Mutating a minibinder against ribosomal protein bS6

The target is small ribosomal subunit protein bS6 from an unclassified Candidatus Melainabacteria organism.

Target sequence: MQKAPVKNLYEALIIIKPNLSDDDIEKNISQVESAIKNYGGNIVRIEEPVRRKFTHKIKSFKEGYYISFLFNAPPESPNTLKRTLIISDDVLRHVVLRREN

Starting binder sequence: DYYYFEEDLSEEELIERMYFLYDILLYMKGLYKRNKKFEKYIKEFKRMVKEGVSPKDIIRFLAEAAQQILKDQDELENQ

The predicted pose of the binder on its target:
């Protein structure tokens, strides 16, 4: 059978402020994880945060933490996830990419 | 499909998003070390900037490059 499951595989890359405590970083990870699960998704893998300098400033920050979430979710989940990320004060930028297609 | 362009973005905002996507590619290079395409994408990005290619076209290129990297990762991880 050639049809994929109802859920698609996505990778969300989230960039958060550099001036956060370890506890705040973990809180941000947990919030994204909960949002994915609340919208019918399941986490496959969460990469450890990586602190990197930006080639170009983002909202006056010169660096930030990069966090990758690999997850399965229904096709509408990228838009609902993006809405959650947009209102977060700690999230500087995000991108959601579809893996399997 | 996975990116939104707002029609009214200023050139400064487009340049910022261009470099954001470039930094995403650099992050992915550190994460997906087995993929061998990063150097050609980085070289092409630098060429396009030097030649004055529009930020919109560069953003599209970078988005497609990131997508291809992820497709490759599915294949590499399934082997």
């Amino acid at each position: 059978m050639q049809k994929a499951p109802v859920k698609n595989l996505y990778e969300a890359l989230i960039i958060i402020k550099p001036n956060l405590s370890d506890d705040d970083i973990e809180k941000n990870i947990s919030q994204v994880e909960s949002a994915i699960k609340n919208y019918g998704g399941n986490i496959v893998r969460i990469e450890e945060p990586v602190r990197r300098k930006f080639t170009h400033k983002i909202k006056s920050f010169k660096e930030g933490y990069y966090i990758s979430f690999l997850f399965n979710a229904p096709p509408e989940s990228p838009n609902t996830l993006k809405r959650t990320l947009i209102i977060s004060d700690d999230v500087l930028r995000h991108v959601v990419l579809r893996r399997e297609n | 499909d996975y990116y939104y362009f707002e029609e009214d973005l200023s050139e400064e905002e487009l340049i910022e998003r261009m470099y954001f996507l470039y930094d995403i590619l650099l992050y992915m290079k550190g994460l997906y070390k087995r993929n061998k395409k990063f150097e050609k994408y980085i070289k092409e990005f630098k060429r396009m900037v030097k030649e004055g290619v529009s930020p919109k076209d560069i953003i599209r290129f970078l988005a497609e490059a990131a997508q291809q990297i992820l497709k490759d990762q599915d294949e590499l991880e399934n082997q």

All structures and effects on binding described here are predicted by computation, not measured.

The first mutant, Y2G, leaves predicted affinity essentially unchanged. Binder Y2, in the opening loop, forms a backbone hydrogen bond with target K82, whereas glycine makes no lasting contact. That bond appears dispensable, and the starting design remains the incumbent.

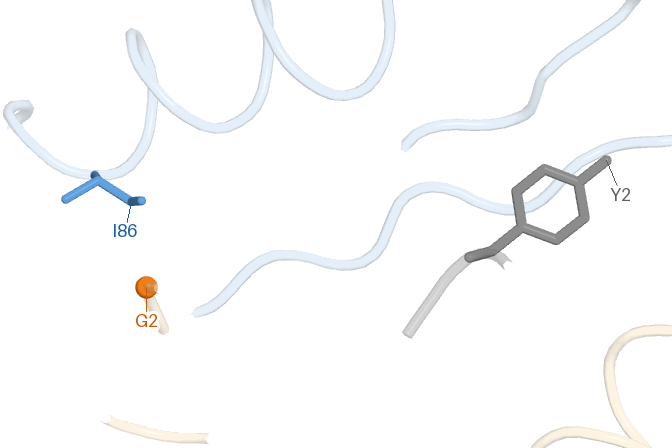
Y2G near target I86, with the old binder laid onto the new pose, the old side chain gray, the new residue orange and the target blue. The close-ups each come from a single predicted structure, whose polar contacts are dashed; the description keeps to bonds found in a majority of the models.

Combining Y27W with E77Y gives a predicted loss. In the binder's first helix, Y27 lies against target L13, V50, R52, Y66 and S68; the bulkier tryptophan keeps these contacts except for V50. In the third helix, E77 forms salt bridges with target R45 and R99, which uncharged tyrosine gives up. Binder L31 also parts from target E47, and binder Y32 loses its hydrogen bond to R99. Either mutation could be responsible.

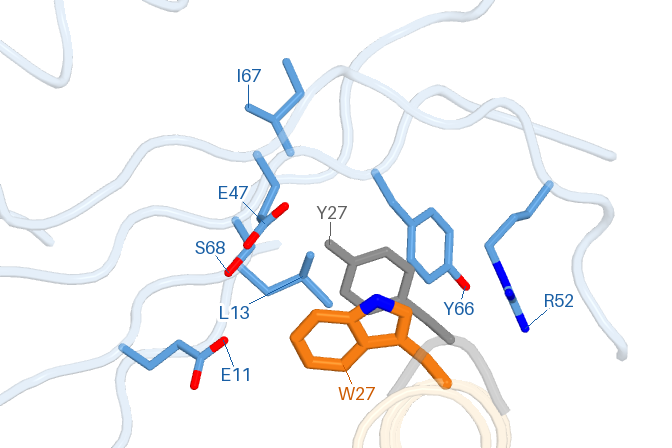
Y27W among target L13, R52, Y66 and S68.

With D23Q and I24V, both in the first helix, predicted affinity is much lower. Binder D23 rests against target F54 and T55 and hydrogen-bonds to T55, including its backbone. Glutamine retains these interactions and adds bonds to target Y66 and the K53 backbone. Next door, shortening isoleucine to valine keeps target L13 but loses V95, and binder Y27 loses target R52. Poorer packing or the missing charge may outweigh the added hydrogen bonds.

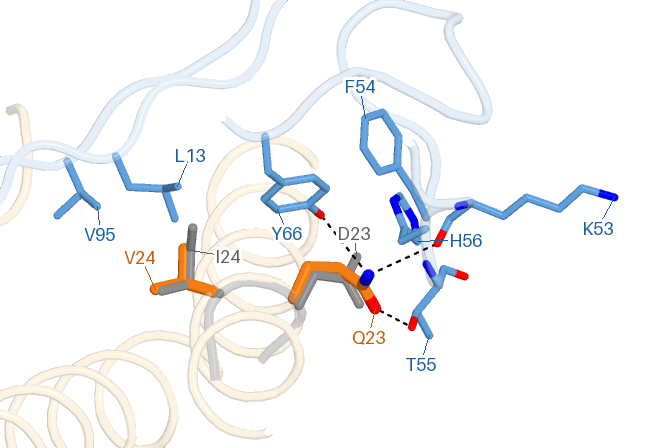
D23Q and I24V with target L13, K53, F54, T55, Y66 and V95.

Y3M makes no appreciable difference to predicted affinity. The loop tyrosine lies on target V95 and L97, while methionine only grazes V95, so this contact seems to contribute little.

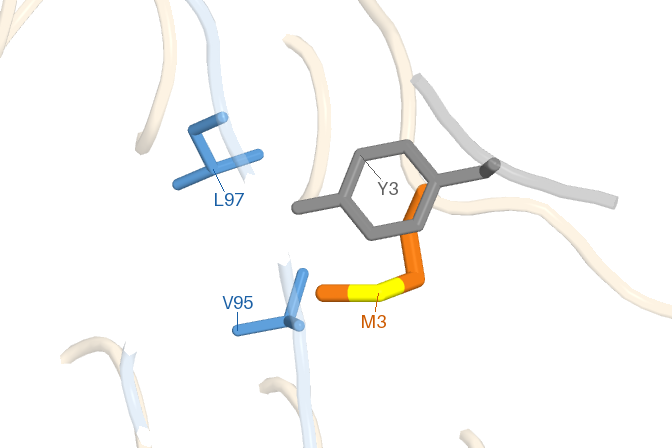
Y3M beside target V95 and L97.

A large predicted loss follows from E16M with Y19E, both in the first helix. Methionine still touches target H56 but cannot form the salt bridge that E16 makes with target R93. Glutamate at 19 still meets target T55 and H56, but offers a charged group in place of a broad ring. Either the lost ion pair or the lost aromatic surface could matter.

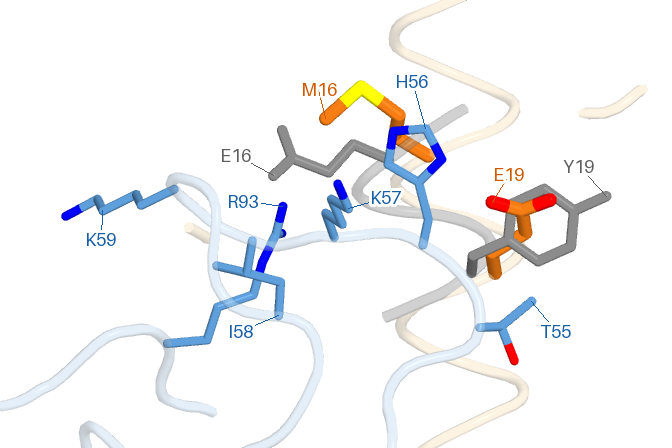
E16M and Y19E near target T55, H56 and R93.

The mutant carrying D23L and E77K also has much lower predicted affinity. Leucine has no side-chain group to hydrogen-bond with target T55, and contacts target I15 and Y66 instead. Lysine at 77 gives up the salt bridges to target R45 and R99 and sits near the like-charged R98. The whole binder adopts a different pose, so the new contacts are not simply local effects.

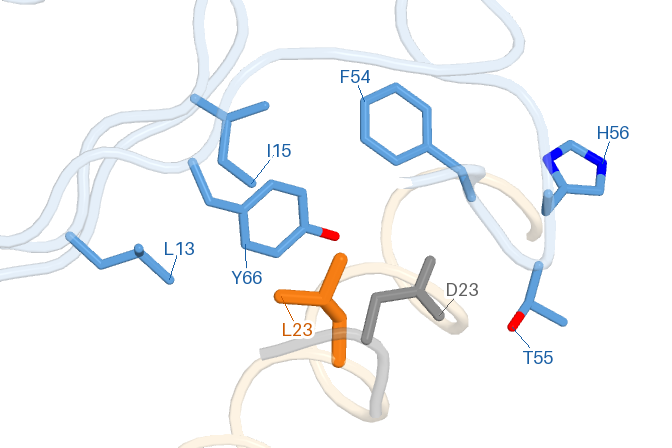
D23L with target I15, F54, T55 and Y66.

D74T brings a predicted gain. In the third helix, aspartate forms a salt bridge with target R99 but also lies close to the negative E100. Threonine hydrogen-bonds to R99 and rests against E100, and binder Q73 comes into contact with R99. A neutral polar group probably suits this spot because it engages the arginine without repelling the glutamate. This mutant becomes the incumbent.

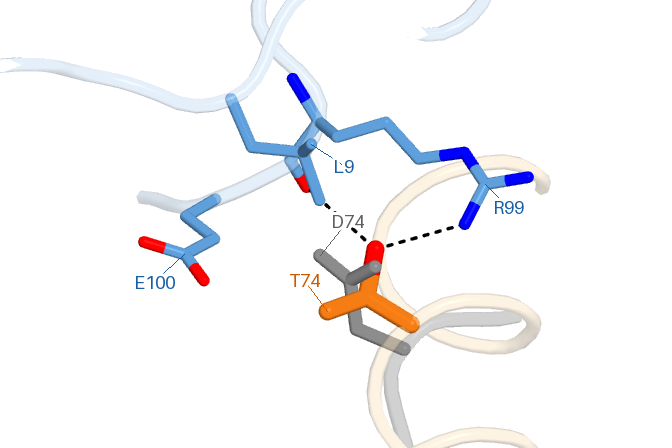
D74T beside target R99 and E100.

Predicted affinity holds steady with E11R. Neither side chain at this first-helix position stays in contact with the target, which may explain why reversing the charge is tolerated.

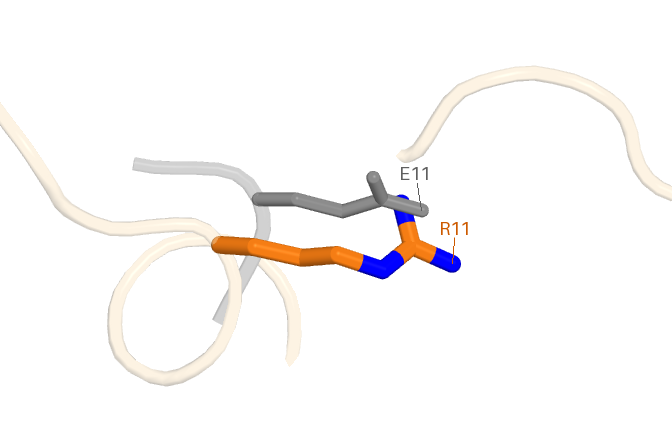
E11R, with no target residue close enough to draw.

R17E likewise yields no clear predicted change. Binder R17 has no stable target contact in the incumbent. Glutamate forms a salt bridge with target R93, but neighboring binder E16 loses its own. The arginine seems merely to exchange partners, and the mutation is not kept.

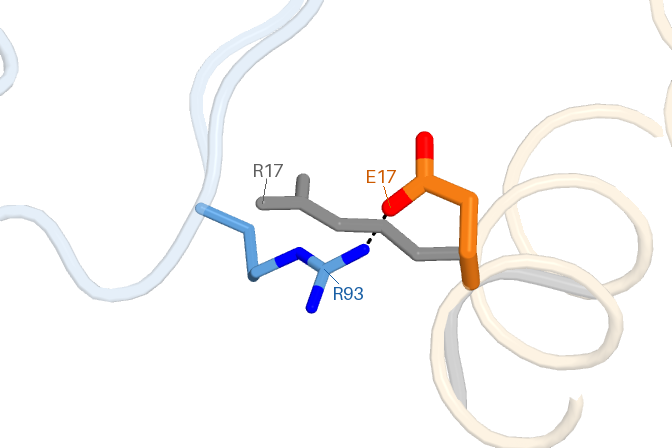
R17E beside target R93.

Pairing Y19T with E77Y produces a large predicted loss. Threonine still touches target T55 and H56, though with a much smaller side chain. Tyrosine at 77 meets target V44 in place of the salt bridges to R45 and R99. Binder L70 also loses target E11, and binder Q73 loses R99. Both positions have featured in earlier losses, but their shares cannot be separated.

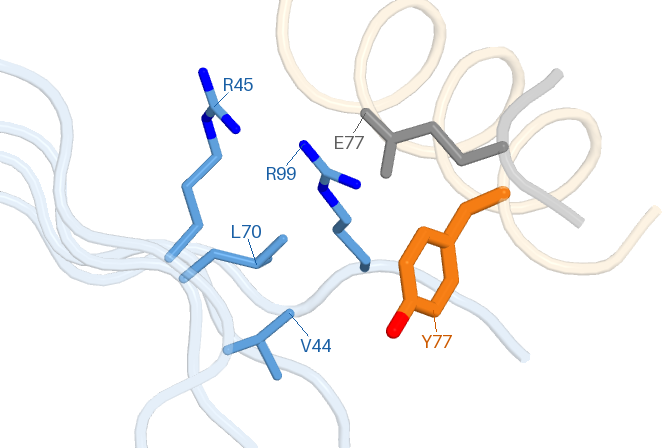
E77Y with target V44, R45 and R99.

For Y4M with Y19Q, predicted affinity is lower. Binder position 4 makes no lasting target contact with either residue. Glutamine at 19 keeps target H56 but loses T55, which binder Y22 now contacts. The missing ring at 19 is the likelier cause, consistent with the glutamate and threonine mutants, although Y19 is never mutated alone.

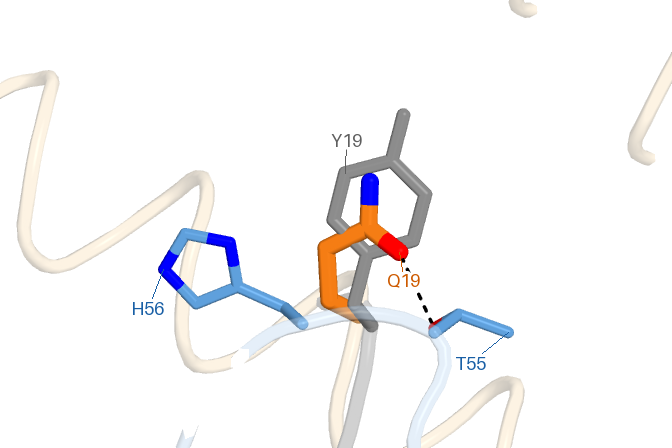
Y19Q beside target T55 and H56.

G30T together with N35V gives a predicted gain. In the first helix, threonine brushes target R52, where glycine had no stable contact. Position 35, in the following loop, has no steady target contact before or after. Elsewhere, binder Q67 gains a hydrogen bond to the backbone of target R98, while binder Q73 leaves R99. Replacing a flexible glycine might steady the helix, but the contacts do not clearly explain the gain or assign it to either mutation. Both join D74T in the new incumbent.

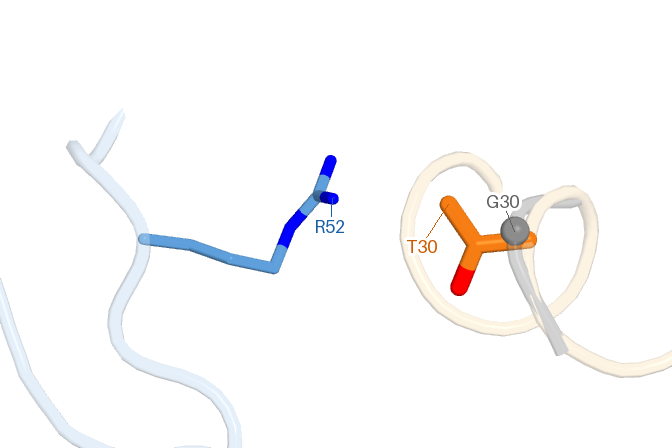
G30T near target R52.

E6D with Y22F leaves predicted affinity about where it was. Binder position 6 makes no steady target contact, and either ring at 22 only skims target T55. Binder T74 gains a hydrogen bond to the backbone of target R99, without evident benefit.

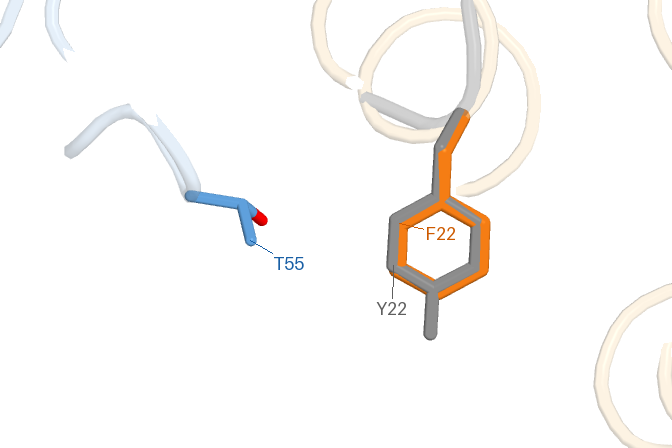
Y22F near target T55.

Neither a predicted gain nor a loss emerges from K37N with E64K. These positions, in the second and third helices, have no lasting target contacts before or after. Binder Q73 touches target R99 again and T74 bonds to its backbone, but these shifts seem unimportant.

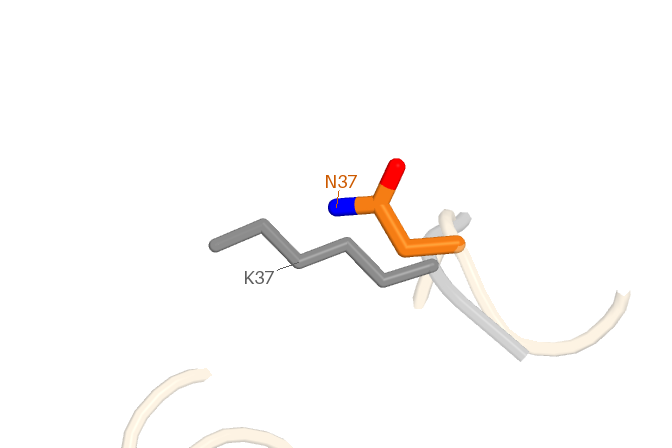
K37N, with no target residue close enough to draw.

K29Q is also neutral for predicted affinity. Neither residue at this first-helix position engages the target, so the positive charge appears unnecessary.

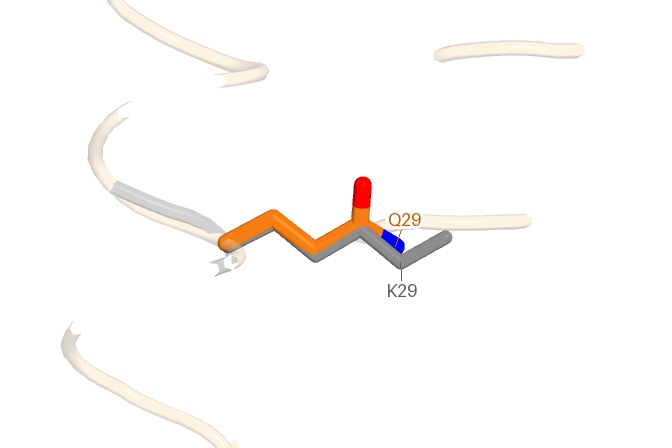
K29Q, with no target residue within drawing range.

On its own, Y22F has no notable effect on predicted affinity. Both rings make only glancing contact with target T55, suggesting that the hydroxyl adds little. The incumbent stands.

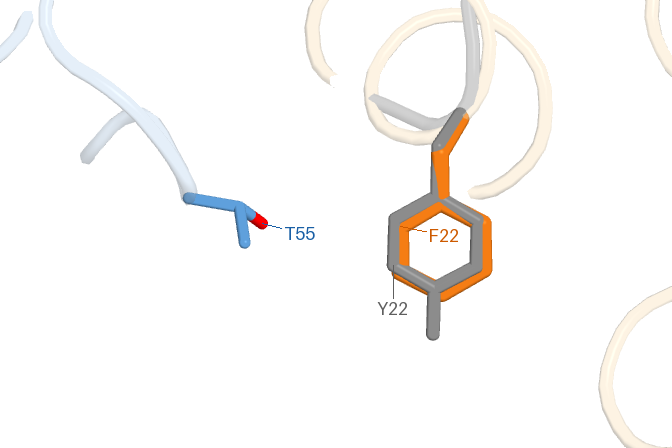
Y22F as a single mutation, near target T55.

The best design overall carries G30T, N35V and D74T, and its predicted affinity is much higher than that of the starting binder.

Final binder sequence: DYYYFEEDLSEEELIERMYFLYDILLYMKTLYKRVKKFEKYIKEFKRMVKEGVSPKDIIRFLAEAAQQILKDQTELENQ

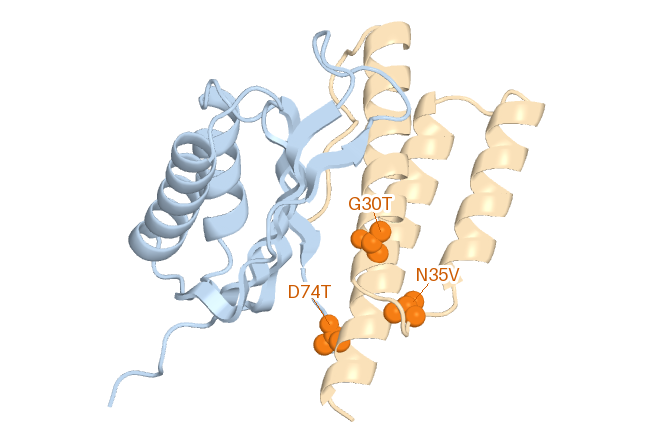
The final complex, with the target pale blue, the binder pale orange and the side chains that differ from the start as orange spheres.

The predictions favor a binder whose first helix covers the target's strands with large nonpolar and aromatic side chains. Binder F20 lies on target I15, I58 and R93 through V95; I24 on Y66 and V95; and Y27 across L13, V50, R52, Y66 and S68. Against the adjoining target loop, they favor tyrosine at 19 for T55 and H56, and a short, hydrogen-bonding aspartate at 23 for T55.

Around this core, the modelled interface pairs acids with target arginines: binder E16 with R93, and E77 with R45 and R99. Binder L70 covers target E11, L97 and R99, while Y32 hydrogen-bonds to E11 and R99, and Q67 to the R98 backbone. At 74, close to target E100, neutral threonine is preferred to an acid. T30 and V35 are favored as a pair.

The predictions argue against removing the ring at 19, the aspartate at 23 or the acid at 77, and more tentatively against E16M, I24V and Y27W, with the caution that all these mutations occur only in combinations. The substitutions tried at binder positions 2, 3, 6, 11, 17, 22, 29, 37 and 64 are tolerated but offer no clear predicted gain.